Client: The target is a PadR family transcriptional regulator from Sulfolobaceae: MKGERMIILRGLLPVFVSFIIYKRGKRARAADIVKDLQCLYGKPIPKSLVFTTLKRLIRYGVVEKETDGNRTFYILNEDGEVFLIRHIEILKNLNVVIQKVIKEMENNG

The starting minibinder is: NNSIKEFIKAILSLIYILLSLIIDIILYIYLKKNGIDDVDDEDSVAPAVDPVDEADEILHKEGADIIYELLQKLN

Folding the sequences together gives this model.
């Protein structure tokens, strides 16, 4: 059913969830991830979408699950930081060109 | 040259992002069809993600890895 796990998984949700965990000190609760993702999106987001995305991140070895007493934390590991940085670069590649076009339009008119 | 390199990276990045969005859409549709929109417990709610991972593996083999590798080489 599944192929061999790779450091690279597809989806923008994994990238955004990884960013949220990173921003919170590479350690976050699912409830906080849901809240921050909803803030970023601007609308409510199904909790199941976040939990499923976390399951995928764990399956691909970029996030680790840790229990501290009765609380569960999601940890972005070193492979997850590499995953995040490389995918932020991909987003930046597009944004650089978009910003140049916007600046040209603003300067010319 | 830098301008051509930036343009190629932008196009490849756009294609990669669009392929990634397909996976997000598949996950969303899967969860909506299975009625798992509002859950209370993070440990008890993760449905089987096999259909999403199967779609991801198909996109992986069909070209997304090649695009990702090209982008890394251009950096």
């Amino acid at each position: 059913m599944k192929g061999e796990r790779m450091i690279i998984l597809r989806g923008l949700l994994p990238v955004f969830v990884s960013f949220i965990i990173y921003k919170r000190g590479k350690r976050a609760r699912a409830a906080d991830i849901v809240k921050d993702l909803q803030c970023l999106y601007g609308k409510p987001i199904p909790k199941s979408l976040v939990f499923t995305t976390l399951k995928r991140l764990i399956r691909y070895g970029v996030v680790e699950k840790e229990t501290d007493g009765n609380r569960t934390f999601y940890i972005l590991n070193e492979d997850g930081e590499v995953f995040l940085i490389r995918h932020i670069e991909i987003l930046k590649n597009l944004n650089v060109v978009i910003q140049k076009v916007i600046k040209e339009m603003e300067n010319n008119g | 040259n830098n301008s051509i390199k930036e343009f190629i990276k932008a196009i490849l990045s756009l294609i990669y992002i669009l392929l990634s969005l397909i996976i997000d859409i598949i996950l969303y549709i899967y969860l909506k069809k299975n009625g798992i929109d509002d859950v209370d417990d993070e440990d008890s709610v993760a449905p089987a993600v096999d259909p999403v991972d199967e779609a991801d593996e198909i996109l992986h083999k069909e070209g997304a890895d090649i695009i990702y590798e090209l982008l890394q080489k251009l950096n």

Consultant: The structures and binding effects here are all model predictions, so experiments might show something different.

Client: With the starting binder as the template, what do p.Leu31Ile and p.Ala64Leu do?

Consultant: Predicted binding is about the same, so the template stays. In the binder's first helix, Ile31 lies against target Ser48 and Leu49, just as leucine does. In its third helix, Leu64 rests on target Arg10, which alanine only grazes, but the pair brings no net benefit.

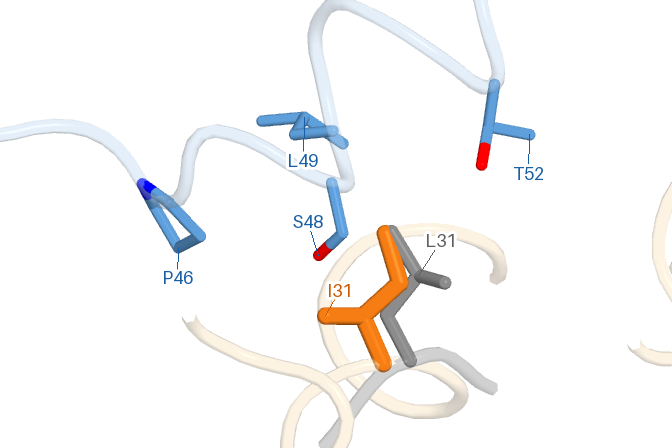
The p.Leu31Ile site, with the old side chain gray, the new one orange, and target Pro46, Ser48, Leu49 and Thr52 blue. These views use one predicted model apiece and draw its polar contacts as dashes; only those that persist from model to model count as bonds in the text.

Client: What about p.Leu14Lys with p.Glu57Arg?

Consultant: This design is predicted to bind far more weakly and is dropped. It has no reliable pose, so only the old contacts offer clues. Binder Leu14 meets target Leu94, a greasy neighbor for a new charge, while Glu57 in the second helix meets target Lys2, which could repel arginine. Either replacement might be responsible.

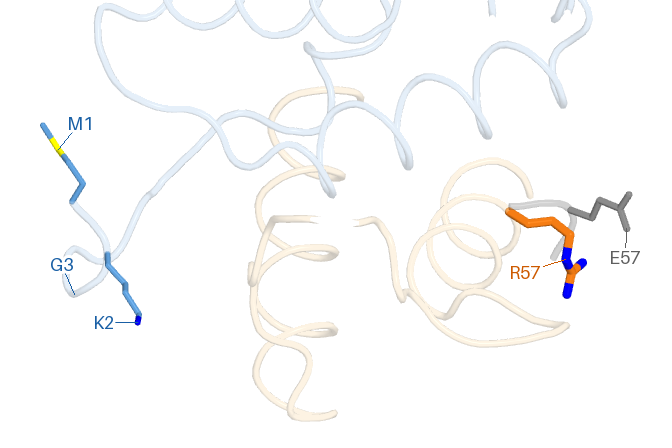
The p.Glu57Arg site with target Met1, Lys2 and Gly3.

Client: How does p.Asp41Trp fare?

Consultant: Much weaker binding is predicted, so Asp41 stays. This binder loop residue only brushes target Phe51, and the variant cannot be placed with confidence. The contacts do not explain so large a loss, though the loop may tolerate a bulky ring poorly.

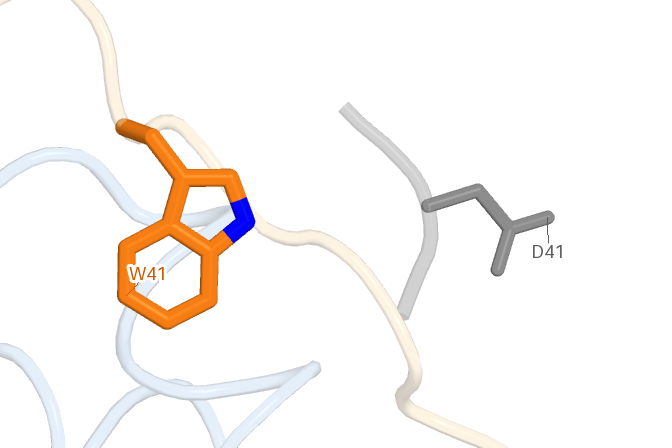
The p.Asp41Trp variant laid onto the template's pose.

Client: And p.Val39Ala?

Consultant: It is predicted to bind more tightly and becomes the template. In the binder's loop, Ala39 keeps valine's contact with target Phe51 and adds target Ser48. Nearby, binder Glu42 gains a salt bridge to target Lys65 and a hydrogen bond to target Tyr74, while binder Val45 reaches target Thr52. The smaller side chain may let this stretch settle closer.

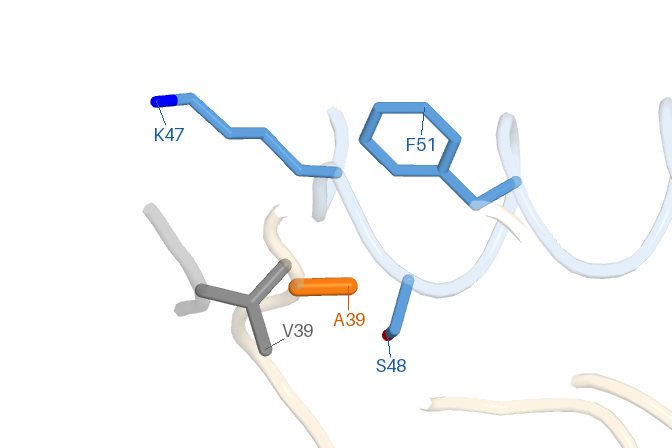
The p.Val39Ala site with target Lys47, Ser48 and Phe51.

Client: What happens with p.Leu70Glu?

Consultant: The design is predicted to bind more weakly, and the template keeps leucine. Neither side chain at this third-helix position steadily touches the target, yet contacts elsewhere disappear, including binder Ser20 with target Leu12 and binder Val45 with target Thr52. The effect is presumably indirect, perhaps through the binder's own folding.

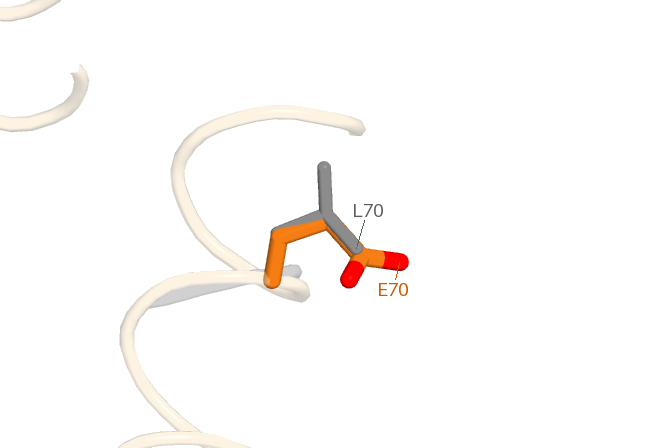
The p.Leu70Glu site, with no target residue close enough to draw.

Client: What comes of p.Leu27Ala with p.Asp38Asn?

Consultant: Predicted binding weakens, so the template is unchanged. In the binder's first helix, Leu27 nestles against target Leu49 and Thr52, contacts the shorter alanine gives up. In its loop, Asn38 loses aspartate's faint contact with target Lys47 and Ser48. Lost hydrophobic contact is a plausible cause, but this design does not separate the two replacements.

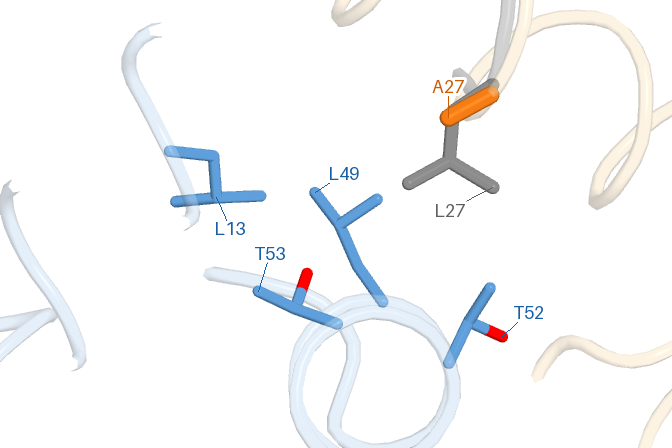
The p.Leu27Ala site with target Leu13, Leu49, Thr52 and Thr53.

Client: How about p.Ser13Tyr?

Consultant: It is predicted to bind far more weakly and is set aside. Ser13, in the binder's first helix, sits against target Ile90 and hydrogen-bonds to its backbone and to target Asn93. Tyrosine still touches both but loses the backbone bond, and the salt bridge from binder Glu6 to target Lys100 also goes. The ring probably needs more room than this close approach allows.

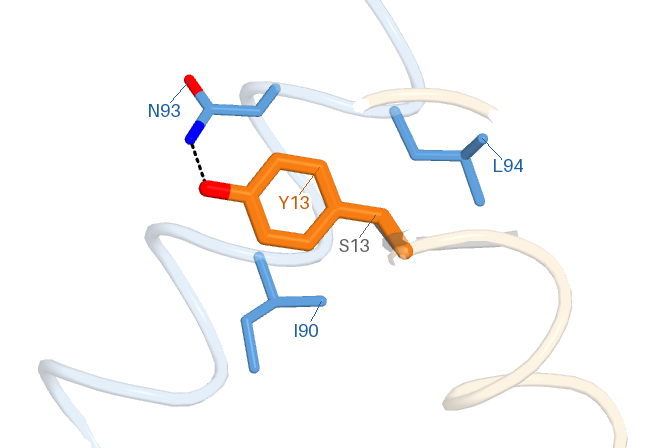
The p.Ser13Tyr site with target Ile90, Asn93 and Leu94.

Client: What about p.Ile4Glu, p.Leu27Ala, p.Asp38Asn and p.Pro51Val together?

Consultant: This design is predicted to bind more tightly, and all four enter the template. Binder Ala27 and Asn38 only skim target Leu49 and Ser48, respectively, and binder positions 4 and 51 have no lasting target contact before or after. Around target Arg10, binder Asp56 gains a backbone hydrogen bond and binder Leu59 makes contact, while binder His60 loses its hydrogen bond.

Since the replacements at 27 and 38 weaken predicted binding as a pair, one or both of the others apparently compensate. Removing a proline could relax the second helix, but no design isolates that.

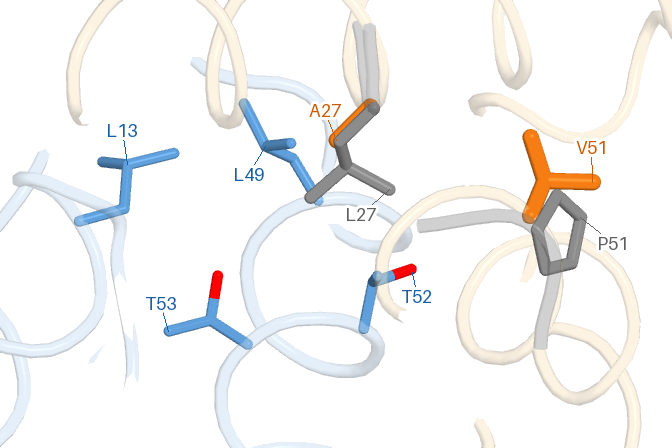
The p.Leu27Ala and p.Pro51Val sites with target Leu13, Leu49, Thr52 and Thr53.

Client: What does p.Leu59Trp do?

Consultant: The prediction is much weaker binding, so Leu59 remains. From the binder's second helix, leucine leans on target Arg10, whereas tryptophan finds no stable partner on the target. Binder Asp56 also loses its salt bridge and a backbone hydrogen bond to that arginine, suggesting that the large ring disturbs the surrounding fit.

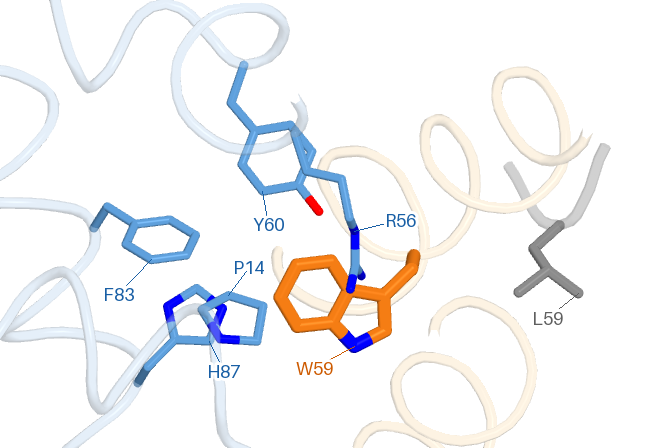
The p.Leu59Trp site, with the old binder laid onto the new pose, and target Pro14, Arg56, Tyr60, Phe83 and His87.

Client: And p.Asp65Arg?

Consultant: It is predicted to bind more weakly and is not kept. Asp65, in the binder's third helix, touches target Ile8 and forms a salt bridge with target Arg10. Arginine lies against target Met6 and Ile8 but forfeits the bridge, probably trading attraction for repulsion.

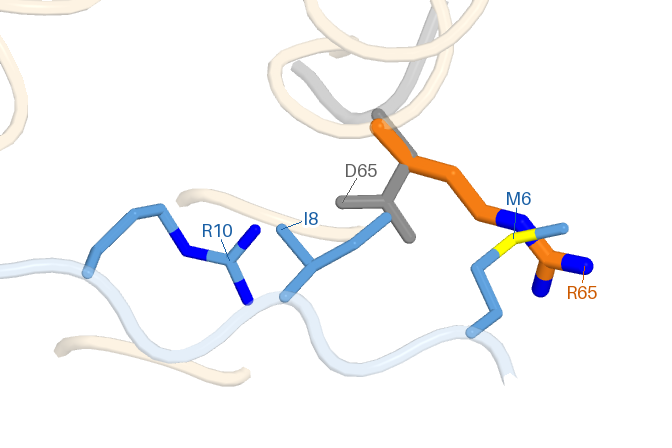
The p.Asp65Arg site with target Met6, Ile8 and Arg10.

Client: How does p.Asp40Asn compare?

Consultant: Binding is expected to be weaker, so Asp40 stays. Both versions of this binder loop residue just graze target Lys47 and Phe51, so the contacts give no explanation. Losing a negative charge near the lysine may matter.

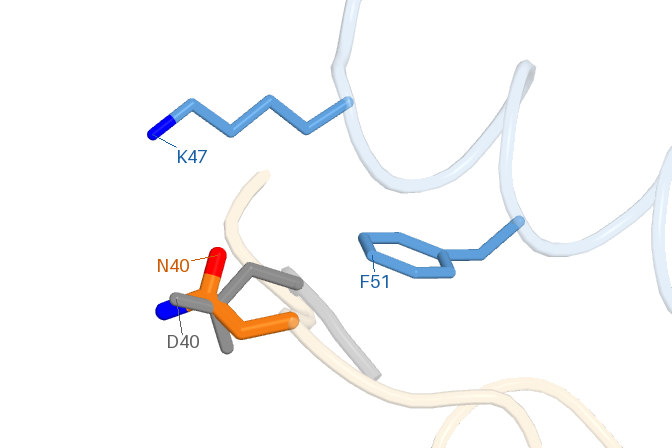
The p.Asp40Asn site with target Lys47 and Phe51.

Client: What about p.Glu62Leu with p.Ile66Glu?

Consultant: With this pair the design is predicted to bind more tightly, making it the new template. Binder positions 62 and 66, in the second and third helices, hold no steady contact with the target in either form. Binder Asp40 now rests on target Phe51, but how the replacements help, and which matters, is unclear.

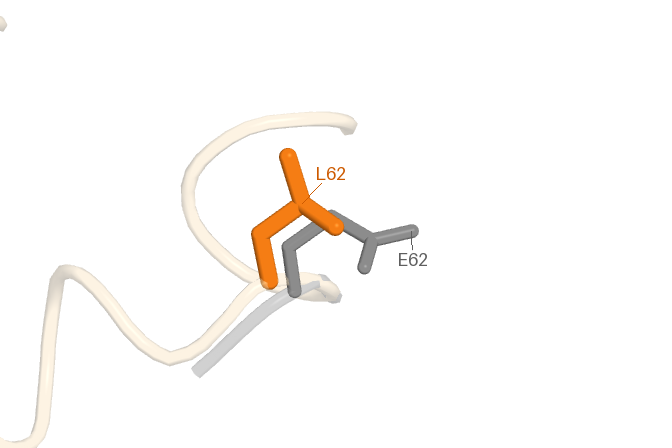
The p.Glu62Leu site, with no target residue near enough to show.

Client: What is the effect of p.Asn75Asp?

Consultant: Predicted binding is essentially unchanged, and the template stands. At the binder's C-terminus, asparagine lightly touches target Glu89 and Asn93, and aspartate brushes only the latter. Such marginal contacts probably contribute little.

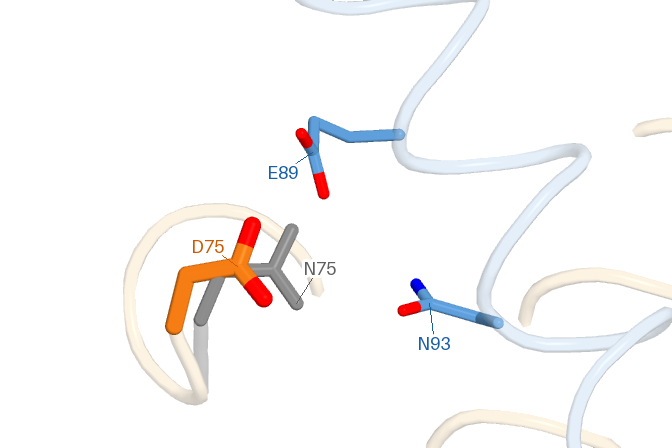
The p.Asn75Asp site with target Glu89 and Asn93.

Client: And p.Ile17Arg with p.Val45Ala?

Consultant: This design is predicted to bind far more weakly and is discarded. No dependable pose emerges. In the template's first helix, Ile17 fits among target Leu12, Ile90, Leu91 and Leu94, while its second-helix Val45 meets target Ser48, Phe51 and Thr52. Burying a charge in that hydrophobic cluster is likely costly, though trimming the valine may contribute.

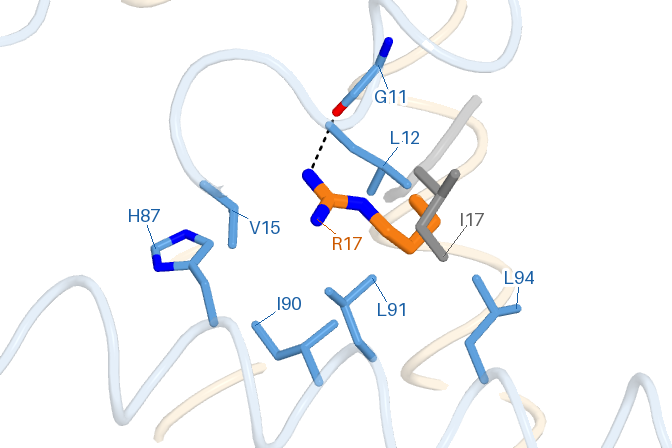
The p.Ile17Arg site with target residues including Leu12, Ile90, Leu91 and Leu94.

Client: How do p.Asp41Leu and p.Asn75Ser fare?

Consultant: The design is predicted to bind about as tightly as the template, and neither replacement is adopted. Binder Leu41 loses the glancing contact with target Phe51, and binder Ser75 barely reaches target Glu89. Some contacts around the loop also go, including the backbone hydrogen bond between binder Ala39 and target Ser48, at no evident cost. Position 41 thus seems to accept leucine, at least in this pair, though not tryptophan.

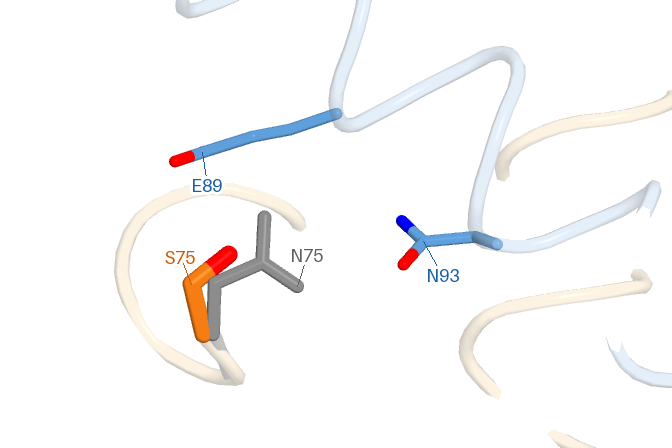
The p.Asn75Ser site with target Glu89 and Asn93.

Client: What happens with p.Leu59Asp?

Consultant: It is predicted to bind more weakly, so leucine stays. Binder Asp59 forms a salt bridge with target Arg10 in place of leucine's packing, but binder Ser20 loses its hydrogen bond to the backbone of target Gly11, and binder Asp65 leaves target Ile8. Taken with the tryptophan result, this suggests that a medium-sized aliphatic side chain fits here better than either a large ring or a complementary charge.

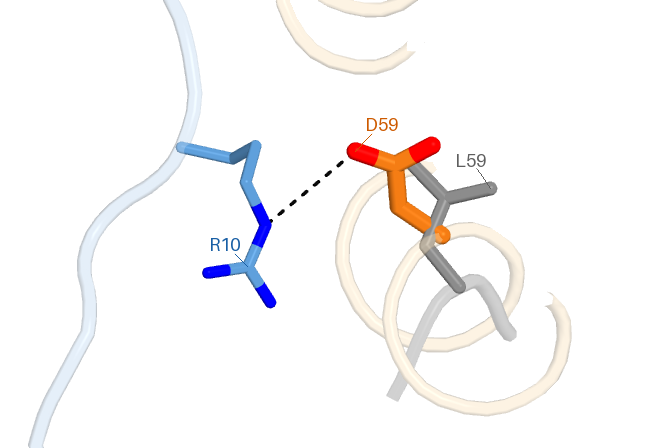
The p.Leu59Asp site with target Arg10.

Client: Which design is best overall?

Consultant: It is the template carrying p.Ile4Glu, p.Leu27Ala, p.Asp38Asn, p.Val39Ala, p.Pro51Val, p.Glu62Leu and p.Ile66Glu. It is predicted to bind far more tightly than the start, with a confidently modelled interface. Its sequence is: NNSEKEFIKAILSLIYILLSLIIDIIAYIYLKKNGIDNADDEDSVAPAVDVVDEADEILHKLGADEIYELLQKLN

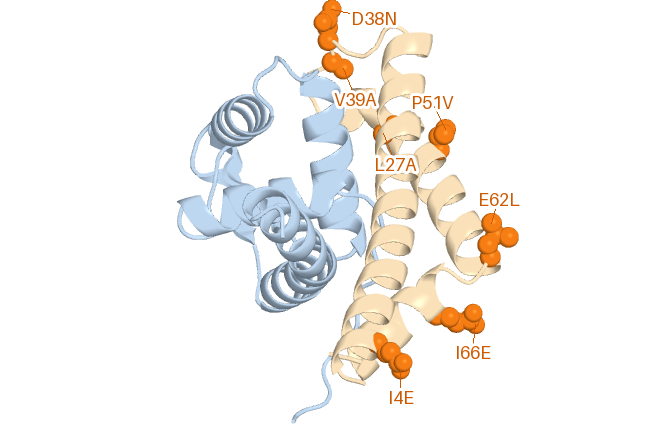
The whole final complex, with the target pale blue, the binder pale orange and the side chains that differ from the start as orange spheres.

Client: What does this target want from a binder?

Consultant: The predictions favor a first helix with hydrophobic side chains at 14 and 17, facing the patch formed by target Leu12, Ile90, Leu91 and Leu94. Compact polar residues accompany them: binder Ser13, Ser20 and Asp24 all hydrogen-bond to the target's backbone. In the binder's loop, alanine is favored over valine at 39, beside target Ser48, and aspartate over asparagine at 40.

They also favor acidic residues opposite the target's basic ones. Binder Glu6, Glu42, Asp50 and Asp53 form salt bridges to target Lys100, Lys65, Arg59 and Arg56. Target Arg10 is held by binder Asp56 and Asp65, with binder Leu59 supplying nonpolar contact.

The predictions argue against large aromatic rings at binder positions 13, 41 and 59, a positive charge at 65, and acids at 59 or 70. Charges at 14 and 17 also look harmful, though each appears only alongside another replacement. The binder's terminal residue seems tolerant, but other positions with little or no target contact can shift predicted binding in either direction.